User: What surface does this nanobody cover on its target, the small ribosomal subunit protein uS8 from the Microgenomates group?

Target: MSVNDHLSDLLSRITNATLRRKEEVTAPFTKLTMAVGEVLVREKYIQSVDQKNDGKSRKLVLRLRYVDGNPSITGLGRVSKPGVRIYVRSGRIPLVLGGKGLVIISTSKGVMSGSQARKKRLGGEVICKVW

Starting nanobody: QVQLQESGGGLVQAGGSLRLSCAASGYIYSINAMGWYRQAPGKEREFVAAITTGGGTYYADSVKGRFTISRDNAKNTVYLQMNSLKPEDTAVYYCAAENLYSVVFEYWGQGTQVTVSS

This is the structural model for those sequences.
Amino acid sequence: MSVNDHLSDLLSRITNATLRRKEEVTAPFTKLTMAVGEVLVREKYIQSVDQKNDGKSRKLVLRLRYVDGNPSITGLGRVSKPGVRIYVRSGRIPLVLGGKGLVIISTSKGVMSGSQARKKRLGGEVICKVW
Amino acid sequence: QVQLQESGGGLVQAGGSLRLSCAASGYIYSINAMGWYRQAPGKEREFVAAITTGGGTYYADSVKGRFTISRDNAKNTVYLQMNSLKPEDTAVYYCAAENLYSVVFEYWGQGTQVTVSS
Repeated sequence: MSVNDHLSDLLSRITNATLRRKEEVTAPFTKLTMAVGEVLVREKYIQSVDQKNDGKSRKLVLRLRYVDGNPSITGLGRVSKPGVRIYVRSGRIPLVLGGKGLVIISTSKGVMSGSQARKKRLGGEVICKVW
Repeated sequence: QVQLQESGGGLVQAGGSLRLSCAASGYIYSINAMGWYRQAPGKEREFVAAITTGGGTYYADSVKGRFTISRDNAKNTVYLQMNSLKPEDTAVYYCAAENLYSVVFEYWGQGTQVTVSS
């Protein structure tokens, strides 16, 4: 696998970890993967996100969130990909499952949830959908 | 490319029940969720319920506990069982389908009227 798409790698690792009921996920650190993790914490999809140096490289560590034995993340969908970037204006930010899920969007003011971007009247690149 | 056909609407007394159906046809490979929205006169369309291909169900707070969404994969049909109906549930109910891996598309049915009399 090419490591040029660390976000897709992160999303795959989270998906696999939730299927196996793991408590945490480790992935390569990037500014983008950290920012996505921070949105997931704010929106209560995961417990925490931290960075850790293992002596060779910086790693991202996510502690997964479970409620009554069920993962808070039930699905993740990459939207914007290398070679096919998807941008929306603030008025066109999509809802996921009628608002029960969310989009994560990269704006001029940082990476945030679609609802936060909408409140700030910011458009941006739609990174992924979470539900 | 995806067609959604609703049925089951009608007039019912408060406290009664109705079951809505939505059959999907056409190119359904891209559909990962189906659900229901409603729109009362003079109001914006609002989310009611959704079900994903993985079986997860989601409900608006106003209908949780009274409505149940389910799916028959063999028929590509989603059902909304509506119990304990209230006059506030009166609306046109629209079936919708989503691709959770894209920002492009939602498909909508034509709508079916549900009227709950007091």

Advisor: It covers strands and loops in the target's C-terminal half, including hydrophobic L97 and W131 and the lysines K100 and K129. Numbering is sequential along each chain, with no antibody scheme. All structures and binding effects here are computed estimates that experiments would have to confirm.

User: The first step is V to A at position 104, a CDR3 residue with no steady target contact. What is the verdict?

Advisor: Neutral; predicted binding is flat. Alanine makes no steady contact either, so the size difference probably matters little. The starting design remains the parent sequence, the best so far, on which each step builds.

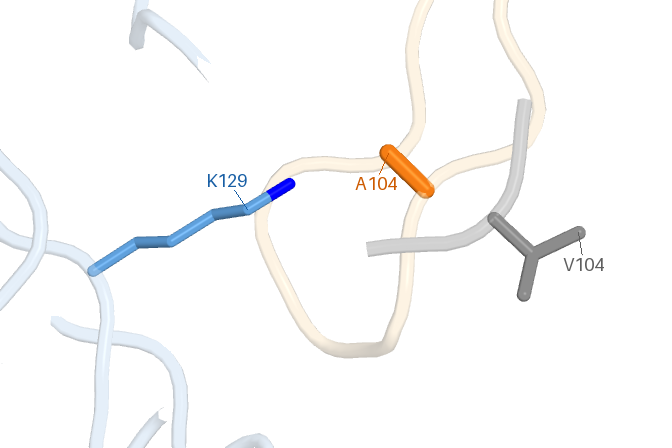
V to A at position 104 near target K129, with old side chains gray, new ones orange and target residues blue. Dashes in these pictures mark polar contacts in a single prediction; some don't hold up in repeat predictions, and the text doesn't count them.

User: Is A to S at position 50 tolerated? This CDR2 alanine just grazes target L97.

Advisor: No, predicted affinity falls sharply, and the variant has no reliable binding pose. A hydroxyl may be costly to bury beside a leucine that cannot hydrogen-bond to it. Alanine stays.

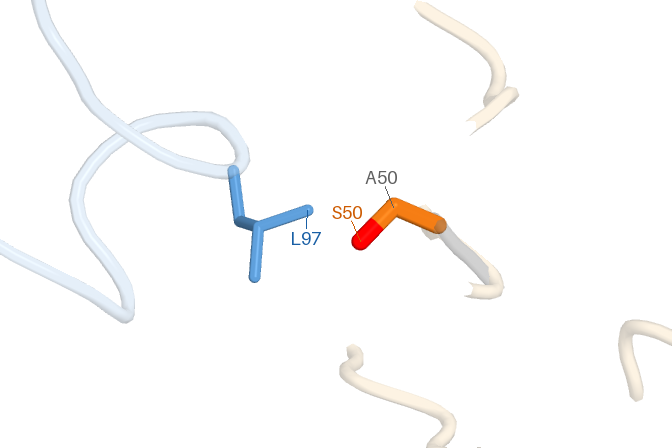
A to S at position 50, with target L97.

User: Take T to S at position 52 with S to N at position 102. T52, in CDR2, rests on target L97, and the backbone of S102, in CDR3, hydrogen-bonds to target K129. Does the variant hold on as well?

Advisor: No, it is predicted to hold on far less well, with no convincing pose. Serine lacks threonine's methyl group and asparagine might crowd the loop, but either could be responsible. Neither is kept.

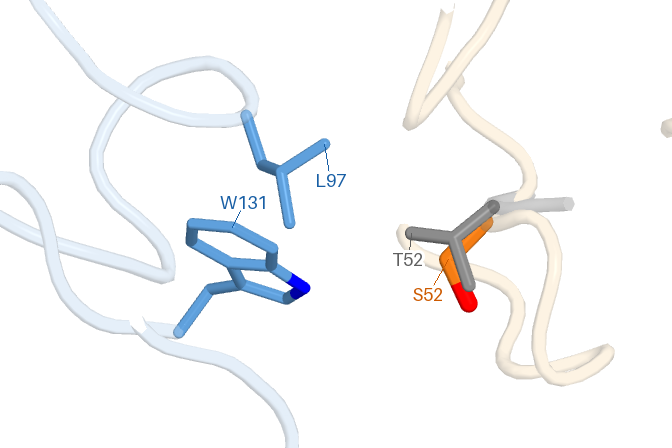
T to S at position 52, with target L97 and W131.

User: In CDR3, the backbone of N99 bonds to target K129, and L100 lies against target L97 and W131. Are N to D at position 99 and L to Y at position 100 an improvement?

Advisor: No, a large predicted step backward, and both are dropped. The complex cannot be placed with confidence. Tyrosine may be too bulky, or aspartate's charge may disturb the loop despite the nearby lysine.

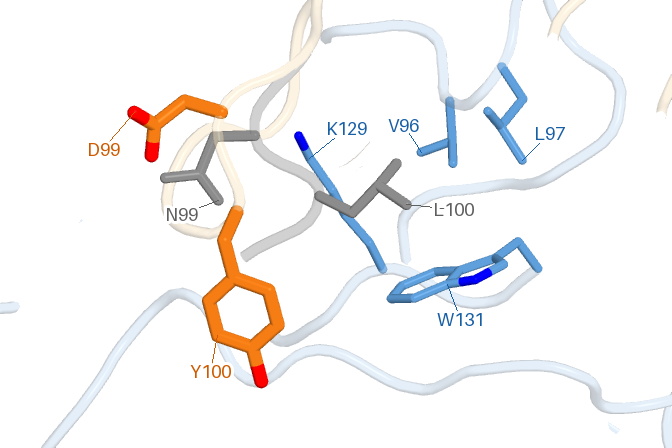
N to D at position 99 and L to Y at position 100, with target L97, K129 and W131.

User: Would G to T at position 56 in CDR2, with E to D at position 106 in CDR3, improve our hit? Neither original residue steadily touches the target.

Advisor: No, a major predicted setback with no dependable pose, so the parent sequence stands. The contacts don't explain it, though glycine may allow a backbone shape that threonine resists.

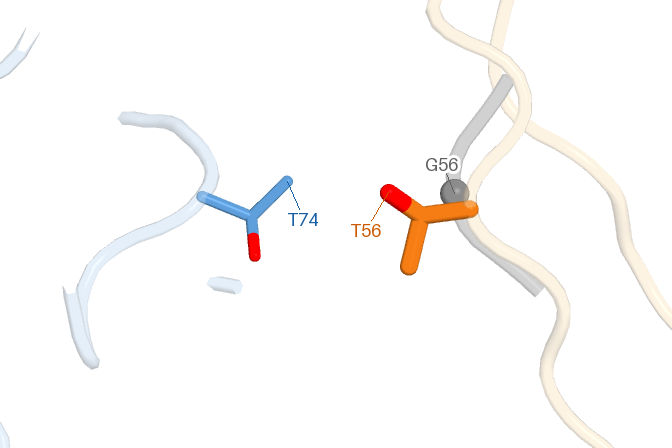
G to T at position 56, with target T74.

User: In CDR3, E98 hydrogen-bonds to the backbone of target L97, and Y101 sits against target G77 and W131. How do you rate E to N at position 98 with Y to F at position 101?

Advisor: Strongly unfavourable; predicted binding goes down and no clear pose emerges. The shorter asparagine may not reach that backbone, while phenylalanine gives up a hydroxyl. Their effects can't be separated, and neither stays.

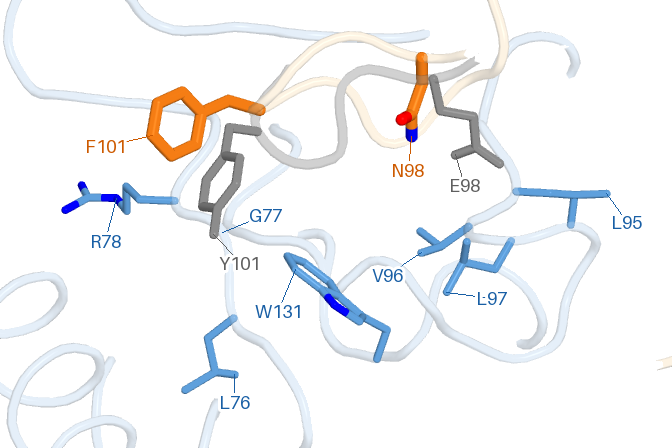
E to N at position 98 and Y to F at position 101, with target G77, L97 and W131.

User: Is Y to F at position 29 in CDR1 tolerated together with V to A at position 104? Neither old side chain has a steady target contact.

Advisor: Yes, and predicted affinity even improves, so both enter the parent sequence. Neither new residue engages the target, but binder E98 now leans on target L97. Since A104 alone is neutral, F29 or the combination presumably helps indirectly, perhaps through loop shape.

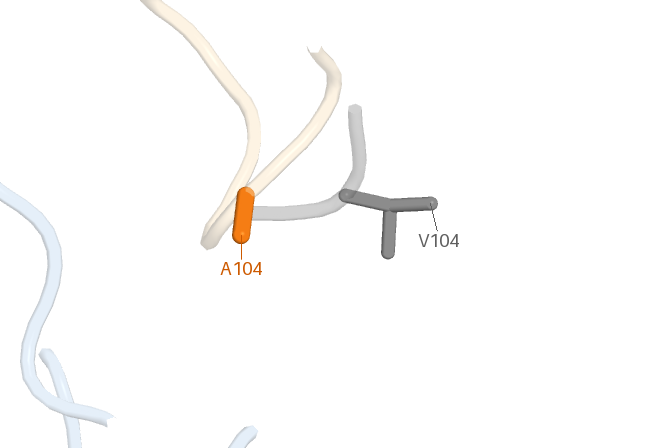
V to A at position 104, with no target residue close enough to draw.

User: Binder T52 contacts target L97, and V103 in CDR3 nestles against target I86, P94 and V126. With T to L at position 52 and V to F at position 103, does it hold on as well?

Advisor: No, the predicted hold is much weaker, with no trustworthy pose. Both substitutions add bulk where the fit may already be snug, so a nonpolar neighbourhood need not welcome a larger hydrophobe. Both are discarded.

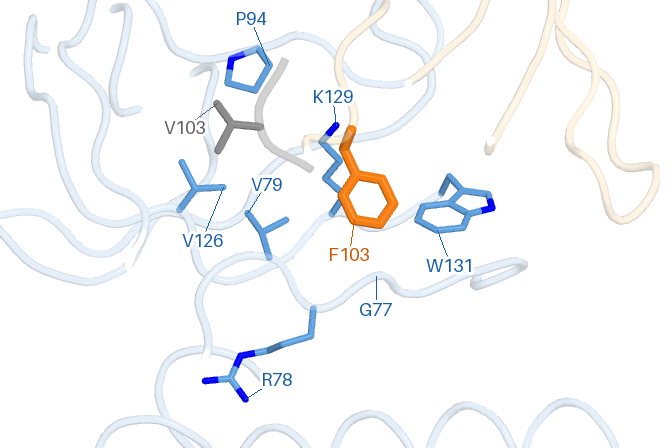
V to F at position 103, with target P94, V126 and K129.

User: Does F to T at position 105 improve on the parent sequence? This CDR3 phenylalanine has no steady target contact.

Advisor: Yes, it is a predicted improvement and carries forward. Threonine has no steady contact either, yet the interface shifts. Binder A33 and T52 gain target W131, and binder E98 gains target V96. Meanwhile binder T52 and L100 leave L97, and binder Y101 leaves W131. Removing the ring may let the loops settle differently around the tryptophan.

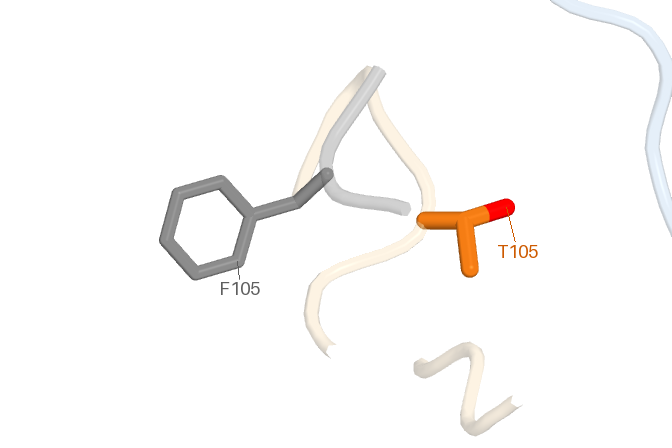
F to T at position 105, with no target residue close enough to draw.

User: In CDR2, Y58 lies against target L97 and K100, and the backbone of Y59 bonds to that lysine. Would Y to P at position 58 with Y to K at position 59 improve our hit?

Advisor: Yes, predicted binding improves, and both join the parent sequence. P58 still touches target K100, and K59 keeps the backbone bond. Binder T52 and G54 now hydrogen-bond to target T74, the latter backbone to backbone, and binder N32 meets target W131. Binder E98 loses its contact with target V96 and its bond to L97. CDR2 plausibly sits better against the target strand.

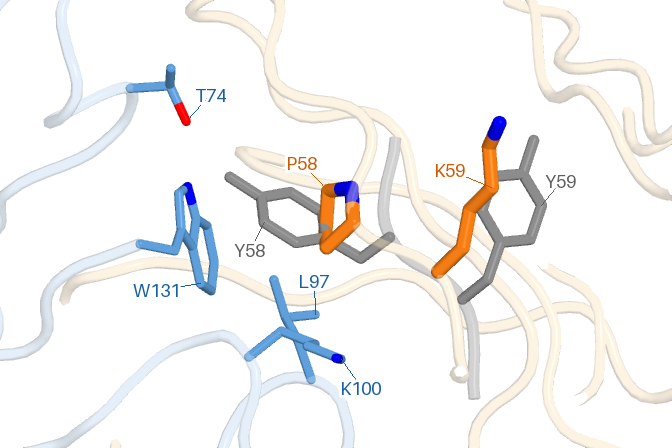
Y to P at position 58 and Y to K at position 59, with target T74, L97 and K100.

User: Binder T52 now bonds to target T74 and touches W131, while binder Y101 rests on target G77. What is your verdict on T to P at position 52 with Y to R at position 101?

Advisor: Very unfavourable; predicted binding drops, and neither is kept. Proline still touches W131, but both CDR2 bonds to T74 disappear, and arginine only brushes target R78 and V79. Binder V103 gains target I86, but binder K64 nears the like-charged target K100. Lost hydrogen bonds and charge repulsion could both contribute.

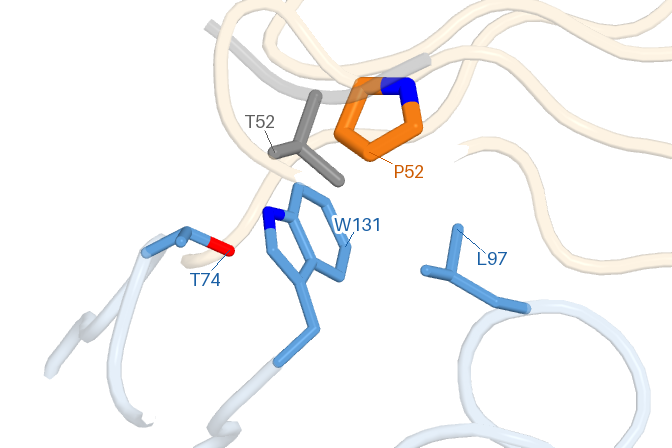
T to P at position 52, with target T74, L97 and W131.

User: Is the reversion K to Y at position 59 tolerated? The lysine's backbone bonds to target K100.

Advisor: Yes, with predicted affinity about unchanged, so the parent sequence keeps lysine. Tyrosine makes the same bond, and binder A50 gains contact with target L97. A backbone bond can evidently survive either side chain, which points to P58 as the source of the earlier gain.

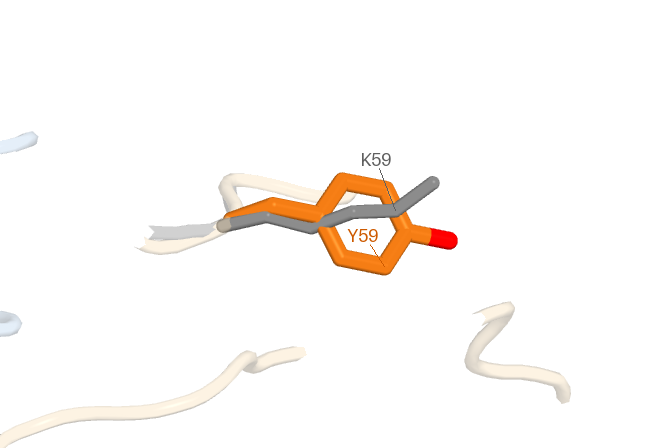
K to Y at position 59, with no target residue close enough to draw.

User: G55 in CDR2 skims target T74, and binder L100 is tucked against target G75, L76, K129 and W131. With G to K at position 55 and L to D at position 100, does it hold on as well?

Advisor: No, far less well by prediction, with no reliable pose, so both are dropped. Aspartate puts charge into a largely nonpolar site, and lysine might strain the CDR2 turn.

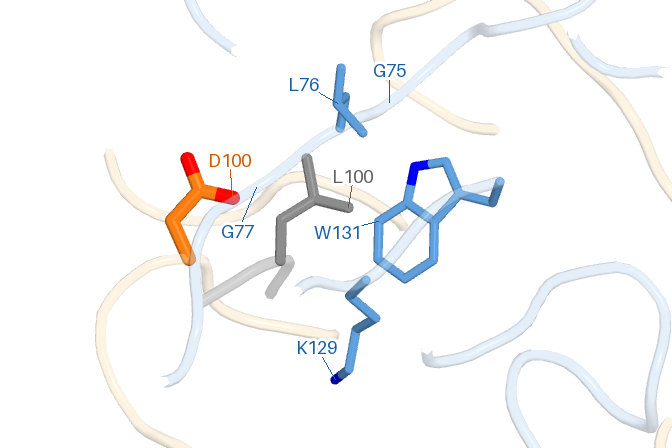
L to D at position 100, with target G75, L76, K129 and W131.

User: Is N to Y at position 99 an improvement by itself? The asparagine's backbone bonds to target K129.

Advisor: No, a large predicted step backward, leaving the pose uncertain. Although the bond uses the backbone, asparagine's small, neutral side chain may support the loop shape that presents it. N99 stays.

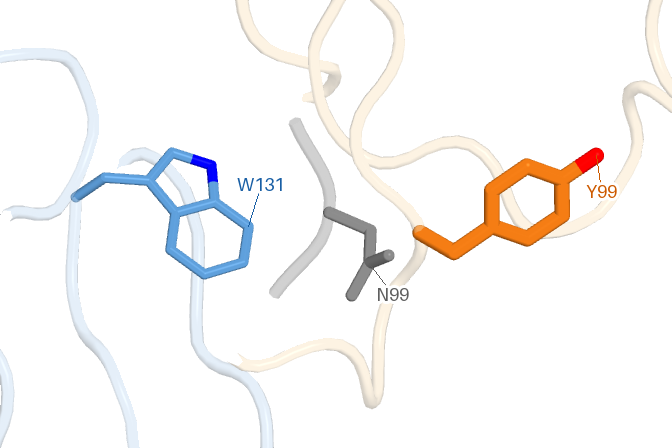
N to Y at position 99, with target W131.

User: Would G to A at position 56 with L to K at position 100 improve our hit? The glycine lightly touches target T74, and the leucine fills the site beside target L76 and W131.

Advisor: No, a big predicted setback, and neither stays. Alanine presses on T74, while the new lysine only skims that site. Binder E98 gains a salt bridge to target K129, but both CDR2 bonds to T74 vanish, as does binder A33's contact with W131. The methyl may displace CDR2, and lysine probably packs less well than leucine.

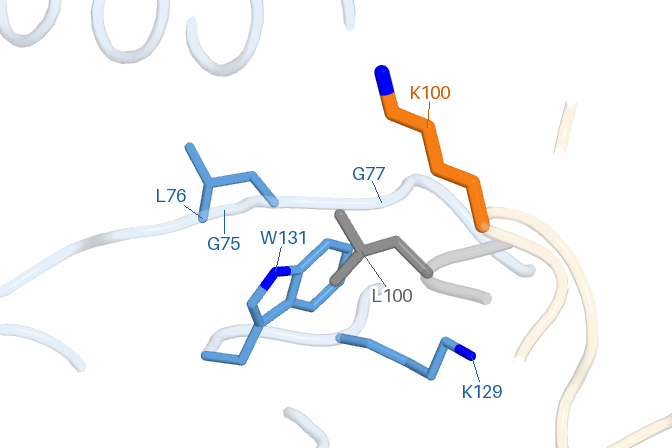
L to K at position 100, with target L76, K129 and W131.

User: Binder E98 lies against target L97 and W131, and binder L100 occupies that same site. How do E to Q at position 98 and L to F at position 100 fare?

Advisor: Very unfavourably; predicted binding falls and no credible pose remains. Glutamine removes a charge near target K129, and a rigid ring may not fit leucine's space. Either could matter, and both are dropped.

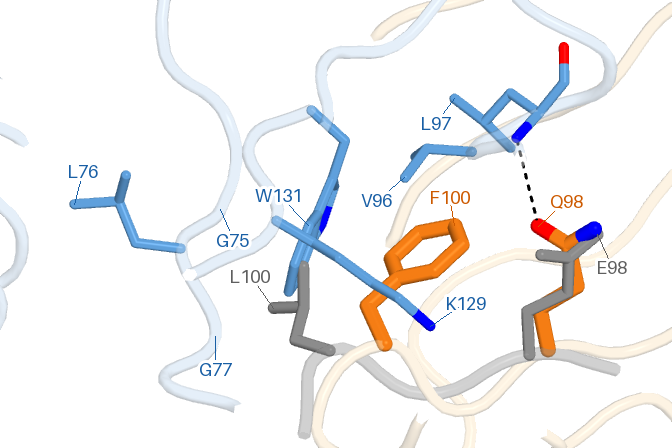
E to Q at position 98 and L to F at position 100, with target L97, K129 and W131.

User: A33 in CDR1 touches target W131, and binder N99 bonds to target K129. Is A to L at position 33 with N to D at position 99 tolerated?

Advisor: No, much of the predicted affinity is lost, along with any clear pose. Leucine may crowd the tryptophan, though D99 also appears in an earlier losing pair. The parent sequence stands.

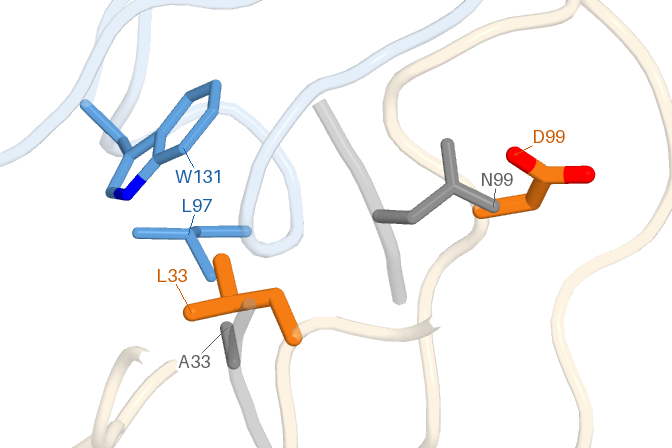
A to L at position 33 and N to D at position 99, with target L97 and W131.

User: Which design is best overall, and what does this target want?

Advisor: The best carries F29, P58, K59, A104 and T105. It is predicted to bind far better than the start, with a confidently modelled interface.

Final nanobody: QVQLQESGGGLVQAGGSLRLSCAASGYIFSINAMGWYRQAPGKEREFVAAITTGGGTPKADSVKGRFTISRDNAKNTVYLQMNSLKPEDTAVYYCAAENLYSVATEYWGQGTQVTVSS

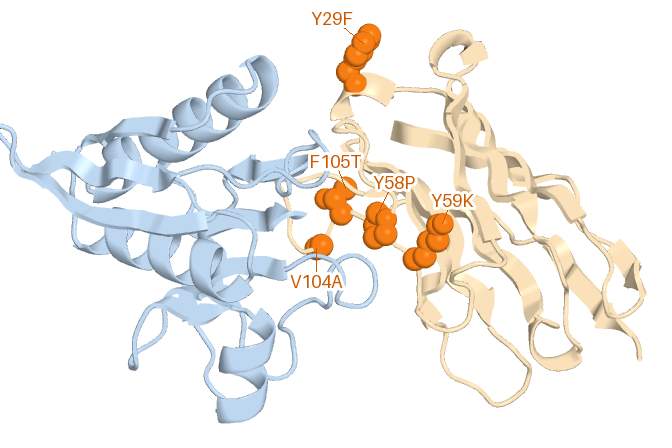
The final complex, target pale blue and binder pale orange, with side chains that differ from the start as orange spheres.

The predictions favor close packing around target W131 by binder N32, A33, T52, E98 and L100, and compact V103 against target P94 and V126. Binder T52's hydroxyl and G54's backbone suit target T74, while the backbones of N99 and S102 engage target K129. Binder Y101 rests on target G77, and framework F47 covers target L97, G98 and K100. That lysine also meets binder P58, the backbone of residue 59 and an acidic partner, D61. Away from the contacts, the predictions favor threonine over phenylalanine at binder position 105.

They disfavor serine at binder position 50 and tyrosine at 99. With less certainty, because these substitutions come in pairs, they also argue against charged or aromatic residues at 100, extra bulk at 33 or 103, and replacing T52, E98, Y101 or the glycines at 55 and 56.